An arginine projects from a strand of the target, just past a loop rich in small, polar residues. Together with a nearby helix and further charged side chains, it forms the site studied here, on a conjugal transfer protein from Microbacterium.

Target sequence: MIRAEDVAATLERGRRNAEVRMTETVEVGTFKDDVDSDGAPIRVPVVTRYSGIGRIKYESLTLTDTDKSAQVVAVQRPLLSIPVTSPRLHDGDEVKVTASASDGLLVDRTYSVEGAPQAGQTTSHRYPLKELS

Starting binder, a helical miniprotein of 69 residues: SEEYLRFLVYASMDFVADDDYETLEDLLRLVLQLSDEDIKIFEEFLAEYKDDIYGRRAMQIYMYLKRNQ

Computed backbone of the complex, before any changes:
Amino acid sequence: MIRAEDVAATLERGRRNAEVRMTETVEVGTFKDDVDSDGAPIRVPVVTRYSGIGRIKYESLTLTDTDKSAQVVAVQRPLLSIPVTSPRLHDGDEVKVTASASDGLLVDRTYSVEGAPQAGQTTSHRYPLKELS
Amino acid sequence: SEEYLRFLVYASMDFVADDDYETLEDLLRLVLQLSDEDIKIFEEFLAEYKDDIYGRRAMQIYMYLKRNQ
């Protein structure tokens, strides 16, 4: 017989492990156009909805064409994972990666949140992204 | 309950998405201790996600563990 406490302990470990893999630091919210002291264009925060750890992961999606003679090209899409305790992000929120322990090429990239979080997100809040820069 | 079994399917898919295969295997070994009736329901729910990249991978690992229990 499965015990609820054994499942709960497994799920809690999964939440901790998900946070260990959140090797980016992100700023999420709304931004506006501005200029720095040199007159160069920058984006400055207006509303910060979330600031903290996150994971940017590019997932390959395999699209299957029903045509008997064709194979579908995989499409990569970025996903953002943030802790389950995080506030809910909104469709169209902008995401800026400010640091990464795993991939320095992610730093200063920006994205927008596409859609709402999926139902059943138990270890993290996971959002599909659209790359802006 | 069926809602609980569906929740376990979602957790399995989340562990795949997190690349947390050790935790996934531990959860699926707990699932394999359920009654035969509950296991069948879990499998039916997991199969609903056969076209999802995380659901497909979770099913592959589940079937491996089931064969090797």

All structures and binding outcomes here are computed, and none is measured in the lab. Each round makes two swaps in the binder and compares the result with the current lead, initially the starting design.

## Round 1: positions 8 and 18

With Leu8 to Gln and Asp18 to Tyr, is predicted binding tighter or looser? Far looser, with no reliable pose. In the lead's first helix, Leu8 only grazes the target's Val7, while Asp18 hydrogen bonds to the target's Thr123 and, through backbone bonds, to Arg21 and Arg55. A bulky ring may not fit this polar spot, though either swap could be responsible.

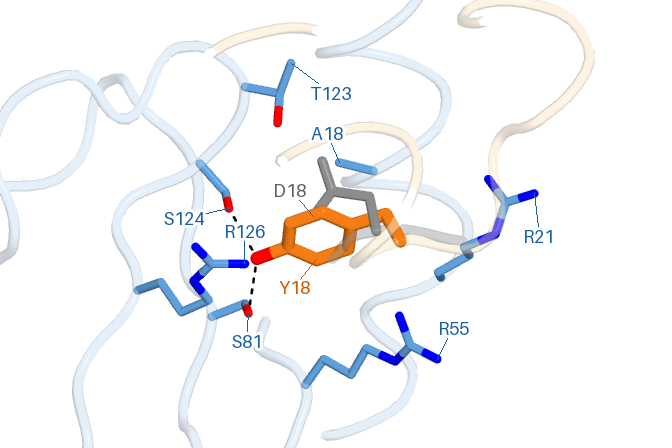
Asp18 to Tyr near the target's Arg21, Arg55 and Thr123, with the old side chain gray, the new one orange and target residues blue. Each close-up shows one of several predicted models, with close polar atoms joined by dashes; the text follows the consensus of the predictions, so the two can differ.

## Round 2: positions 15 and 17

True or false: Phe15 to Tyr with Ala17 to Asn changes predicted binding very little. True, so the lead stays. Tyr15 still rests against the target's Gly14 and Thr123 but leaves its Leu11. The binder's Asn17 adds hydrogen bonds to the target's Arg55 and Lys57, while the binder's Asp19 loses its salt bridge to Lys57. Gains and losses may cancel.

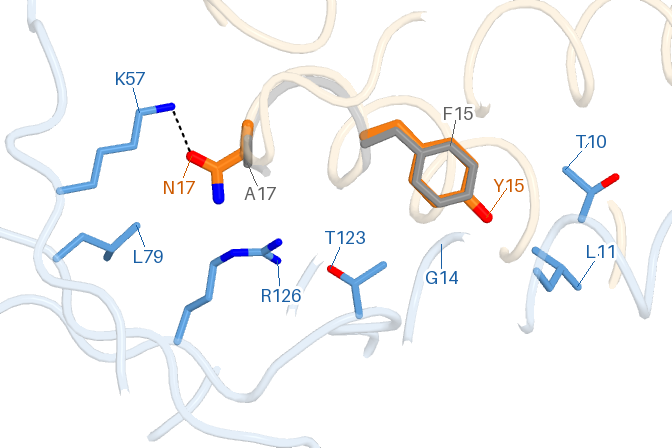
Phe15 to Tyr and Ala17 to Asn, with the target's Leu11, Gly14, Lys57 and Thr123.

## Round 3: positions 22 and 30

Do Glu22 to Pro and Leu30 to Lys make the binder less effective in the prediction? Yes, much less, and its placement becomes uncertain. Glu22 hardly reaches the target, but proline can disrupt the second helix. Leu30, on that same helix, lies against the target's Ile2, Asp6 and Val7, a mostly greasy patch that probably suits lysine poorly.

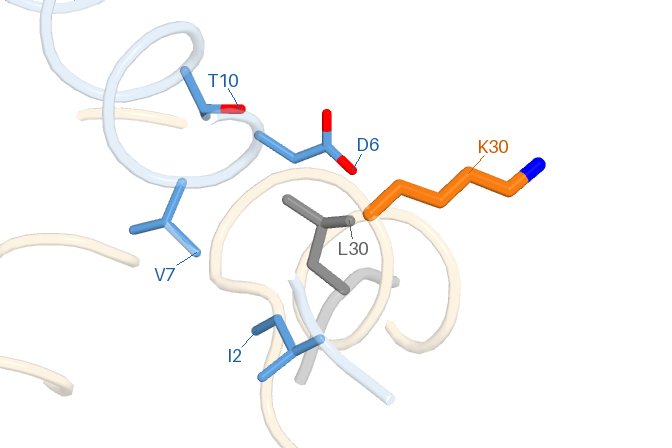
Leu30 to Lys, laid onto the earlier design's pose, by the target's Ile2, Asp6 and Val7.

## Round 4: positions 16 and 20

How does predicted affinity respond to Val16 to Trp and Asp20 to Arg? It falls steeply, and no dependable pose emerges. Val16 only brushes the target's Lys57, whereas Asp20, in the binder's first loop, hydrogen bonds to the target's Asn17. Both replacements add bulk, and arginine brings positive charge toward an already basic surface.

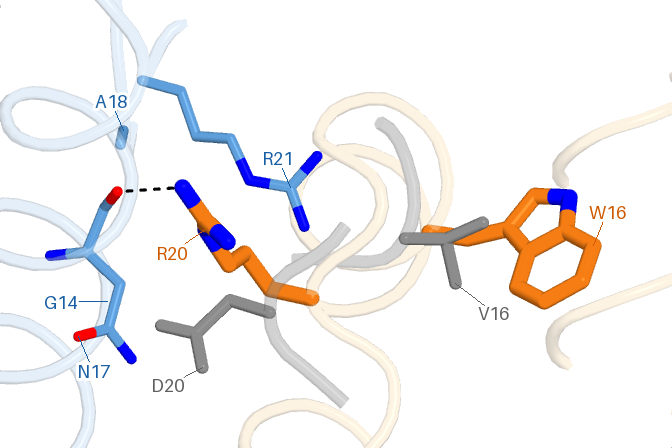
Asp20 to Arg and Val16 to Trp, with the target's Asn17 and Arg21.

## Round 5: positions 16 and 22

What is the net predicted effect of Val16 to Ile and Glu22 to Val? Essentially none, and neither is kept. Before and after, position 16 just skims the target's Lys57 and position 22 its Arg13. Such peripheral positions seem to tolerate modest changes.

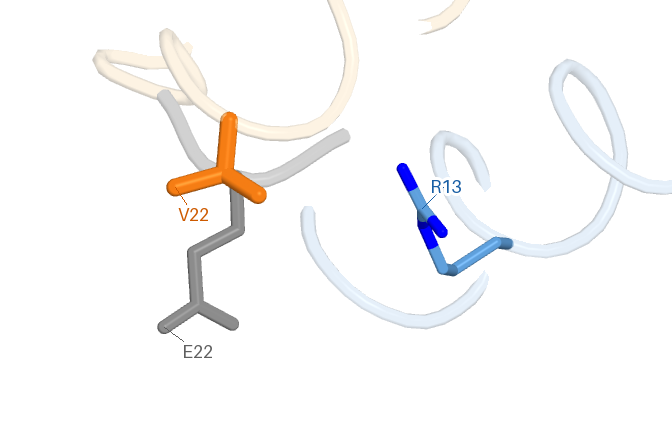
Glu22 to Val beside the target's Arg13.

## Round 6: positions 20 and 23

Do Asp20 to Trp and Thr23 to Gln weaken predicted binding? Yes, severely, leaving no trustworthy pose. In the lead, Asp20 and Thr23 both hydrogen bond to the target's Asn17, and Thr23 also bonds to its Arg13 and sits against its Thr10. Longer side chains may be unable to reproduce this close fit.

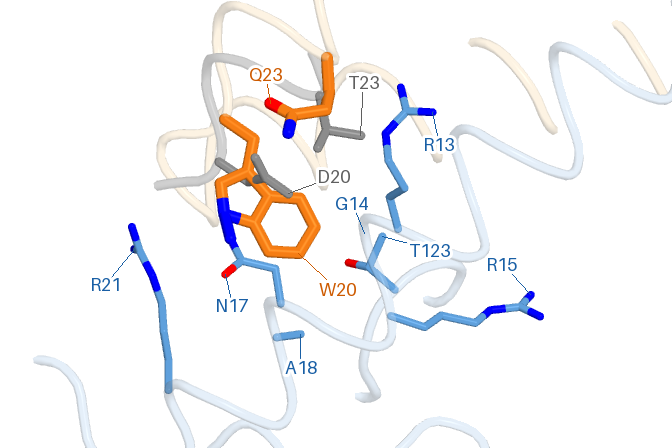
Asp20 to Trp and Thr23 to Gln, facing the target's Arg13 and Asn17.

## Round 7: positions 14 and 19

After Asp14 to Thr and Asp19 to Lys, is the modelled binding tighter or looser? Much looser. Thr14 still hydrogen bonds to the target's loop, at Gly120 and Thr122, but lacks aspartate's salt bridge to the target's Arg126. Asp19 pairs with the target's Arg55 and Lys57, whereas Lys19 finds no lasting partner, plausibly because like charges repel.

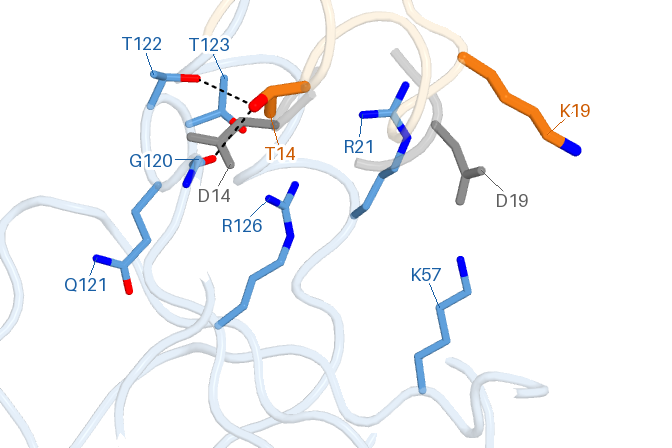
Asp14 to Thr and Asp19 to Lys, with the target's Lys57, Thr122 and Arg126.

## Round 8: positions 22 and 53

True or false: Glu22 to Thr with Ile53 to Val leaves predicted binding nearly unchanged. True, and the lead stands. Position 22 remains at the fringe of the target's Arg13. In the fourth helix, the shorter Val53 gives up isoleucine's contact with the target's Glu59, which therefore seems to contribute little.

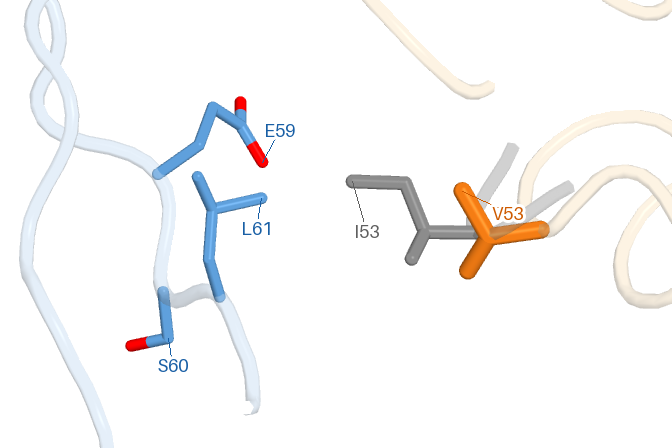
Ile53 to Val near the target's Glu59.

## Round 9: positions 14 and 31

Is the binder expected to be less effective with Asp14 to Ala and Val31 to Arg? Yes, far less. Ala14 touches the target's Gly120 and makes a backbone bond with its Arg126, but the salt bridge and the hydrogen bonds to its Thr122 disappear. Position 31 scarcely meets the target's Ile2 either way, so the missing polar group is the likelier cause.

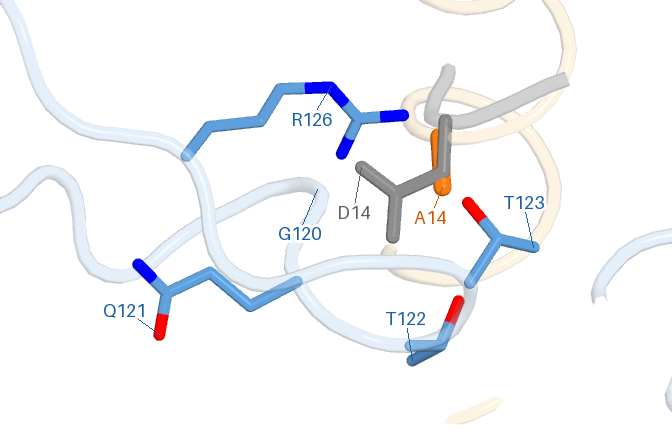
Asp14 to Ala beside the target's Gly120, Thr122 and Arg126.

## Round 10: positions 17 and 18

What happens to predicted affinity with Ala17 to Ile and Asp18 to Asn? It falls. Ile17 keeps alanine's contacts with the target's Lys57 and Arg126. Asn18 still bonds to the target's Arg21 and Thr123, but loses the backbone bond to its Arg55. Removing a negative charge among these arginines may account for the decline.

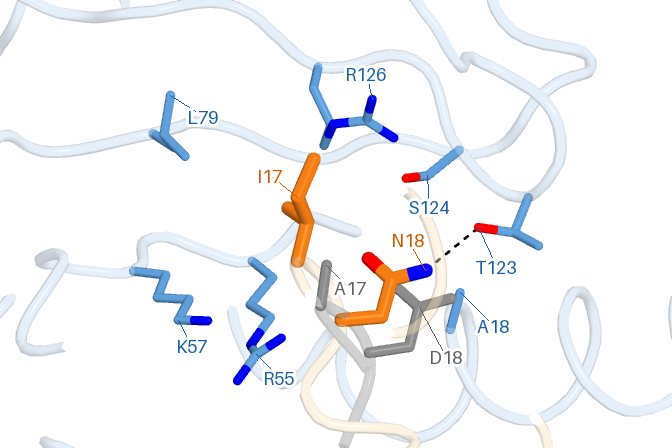
Asp18 to Asn and Ala17 to Ile, with the target's Arg55, Lys57, Thr123 and Arg126.

## Round 11: positions 14 and 34

What do Asp14 to Thr and Leu34 to Gln do to computed binding overall? They bring a large net loss. Thr14 merely leans on the target's Thr123, without aspartate's hydrogen bonds or salt bridge. The loop residue Gln34 keeps leucine's contact with the target's Ile2 and adds a bond to its backbone, so suspicion falls mainly on position 14.

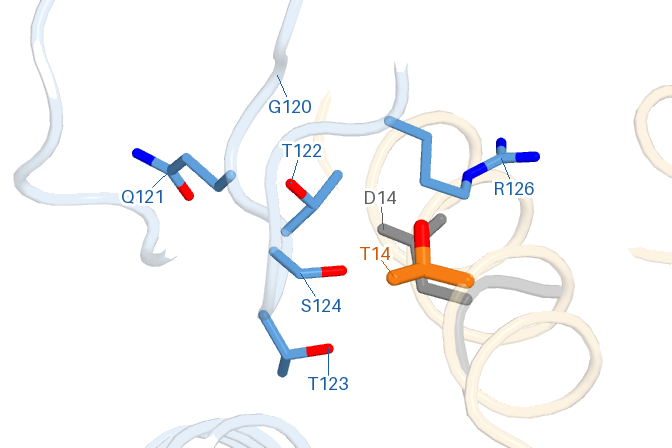
Asp14 to Thr next to the target's Thr122, Thr123 and Arg126.

## Round 12: positions 14 and 19

Do Asp14 to Glu and Asp19 to Arg weaken modelled binding? Yes, greatly. Glu14 hydrogen bonds to the target's Thr122 and Thr123, but forms no salt bridge with its Arg126. Arg19 loses the pairing with the target's Arg55 and Lys57 and only grazes its Arg21. This echoes round 7, though both rounds also alter position 14.

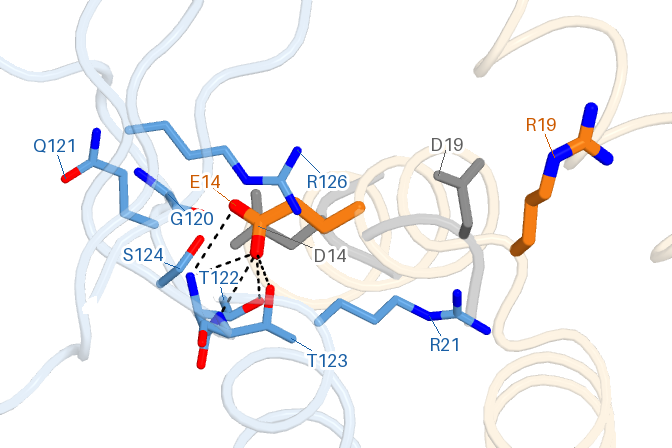
Asp14 to Glu and Asp19 to Arg, with the target's Arg21, Thr122, Thr123 and Arg126.

## Round 13: positions 11 and 14

With Ala11 to Ser and Asp14 to Ser, is the predicted complex tighter or looser? Tighter, and this becomes the current lead. Ala11 hardly touches the target, but Ser11 hydrogen bonds to the target's Thr122. Ser14 keeps a bond to that residue's backbone while surrendering the salt bridge to the target's Arg126, so that bridge is dispensable here. Two small hydroxyl side chains may suit the loop well, though neither is tested alone.

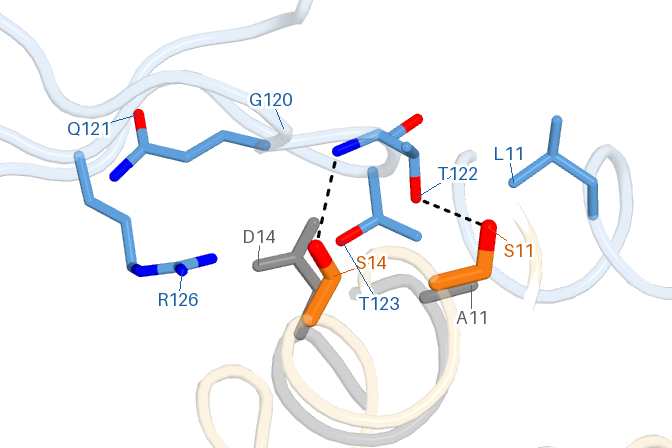
Asp14 to Ser and Ala11 to Ser, beside the target's Thr122, Thr123 and Arg126.

## Round 14: positions 14 and 18

True or false: Ser14 to Ile with Asp18 to Glu has little effect on predicted binding. False; it deteriorates sharply, and the pose becomes unreliable. Isoleucine has no hydroxyl to offer the backbone of the target's Thr122. Glutamate keeps the charge of Asp18 but may be too long to preserve its bond to the target's Thr123.

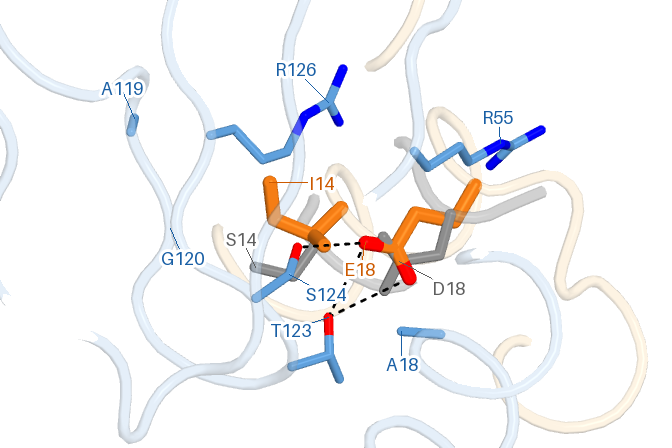
Asp18 to Glu and Ser14 to Ile, near the target's Arg55, Thr123 and Arg126.

## Round 15: positions 7 and 10

Do Phe7 to His and Tyr10 to Asn leave the modelled binder less effective? No, more effective, and both are carried forward. His7 stays against the target's Thr122 but leaves its Leu11, and Asn10 largely lets go of its Gly120. Meanwhile the binder's Leu8 meets the target's Leu11, and Ser14 gains contact with the target's Gly120 and a bond to the backbone of Gln121. Smaller side chains may let the helix settle against the loop.

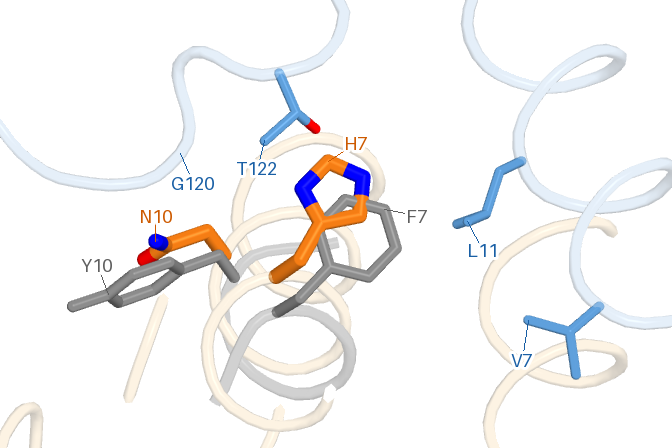
Phe7 to His and Tyr10 to Asn, with the target's Leu11, Gly120 and Thr122.

## Round 16: positions 14 and 23

How do Ser14 to Leu and Thr23 to Trp shift predicted affinity? It drops steeply, with no credible pose. In the current lead, Ser14 bonds to the target's backbone from Gly120 to Thr122, and Thr23 bonds to the target's Arg13 and Asn17. Both swaps replace a compact hydroxyl side chain with hydrophobic bulk, and either could spoil the fit.

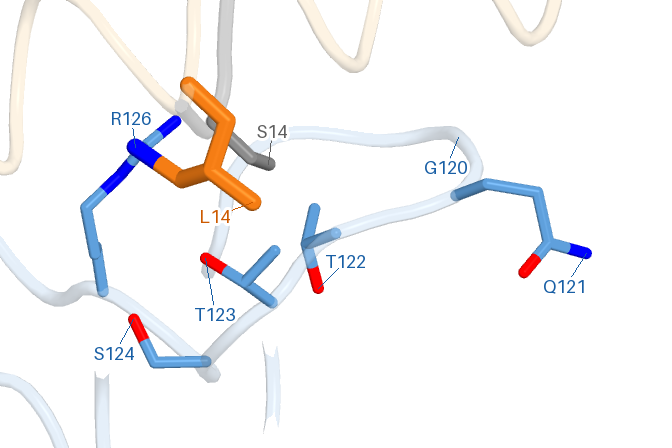
Ser14 to Leu beside the target's Gly120, Gln121 and Thr122.

## Round 17: positions 15 and 25

What is the net predicted result of Phe15 to Leu and Glu25 to Lys? A gain in binding, giving a new lead. Leu15 retains contact with the target's Thr123 but not its Leu11 or Gly14. The binder's Ser11 now meets the target's Leu11, and Ser14 trades a bond with the target's Gln121 backbone for one with Thr123. Position 25 has no lasting target contact before or after. The helix may reseat slightly, but the contacts do not clearly explain the gain.

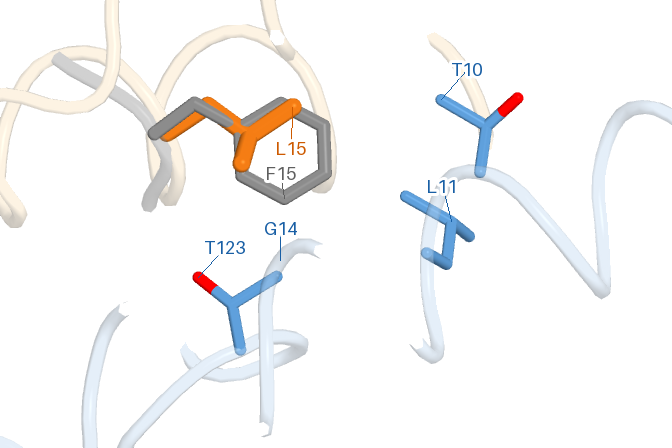
Phe15 to Leu, with the target's Leu11, Gly14 and Thr123.

## Round 18: positions 26 and 54

Do Asp26 to Tyr and Tyr54 to Asn weaken predicted binding? No, it looks about the same, so the lead is unchanged. Tyr26 exchanges a salt bridge with the target's Arg13 for packing against its Thr10, and Asn54 loses tyrosine's hydrogen bond and packing with the target's Glu59. Neither original contact appears essential.

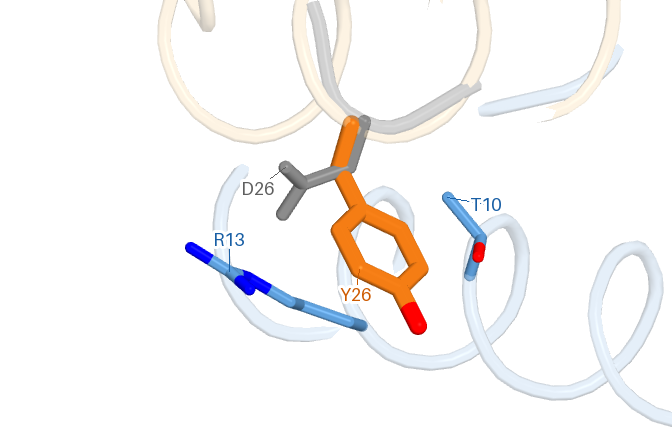
Asp26 to Tyr by the target's Thr10 and Arg13.

## What this target wants

The best design comes from round 17 and is predicted to bind far better than the start, with a confidently modelled interface. It carries His7, Asn10, Ser11, Ser14, Leu15 and Lys25.

Final sequence: SEEYLRHLVNSSMSLVADDDYETLKDLLRLVLQLSDEDIKIFEEFLAEYKDDIYGRRAMQIYMYLKRNQ

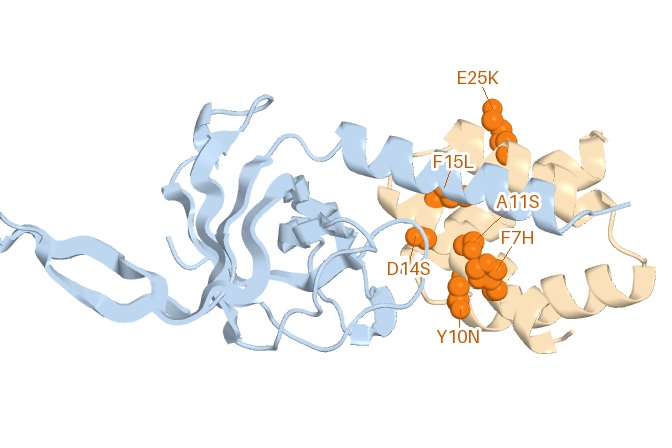
The final complex, with the target pale blue, the binder pale orange and side chains that differ from the start as orange spheres.

Since swaps come in pairs, individual roles remain inferences. Against the target's loop from Gly120 to Thr123, the predictions favor serines at binder positions 11 and 14, with residues smaller than the starting aromatics at 7, 10 and 15. Smallness alone seems insufficient at 14, and so does a hydroxyl: variants with alanine or threonine fare badly, as do those with glutamate, isoleucine or leucine.

They also favor keeping the binder's run of aspartates. In the final model, Asp18 pairs with the target's Arg126, Asp19 with its Arg55 and Lys57, and Asp20 bonds to its Asn17. Along the second helix, the favored design keeps a compact, polar Thr23 against the target's Arg13 and Asn17, and a hydrophobic Leu30 against its Ile2 and Val7. Binder positions 26, 53 and 54 look more forgiving, as do 16 and 22 for modest swaps. The changes to avoid, by these predictions, are positive charge at 19, 20 or 30, proline in the second helix, and extra bulk at 14, 18, 20 or 23.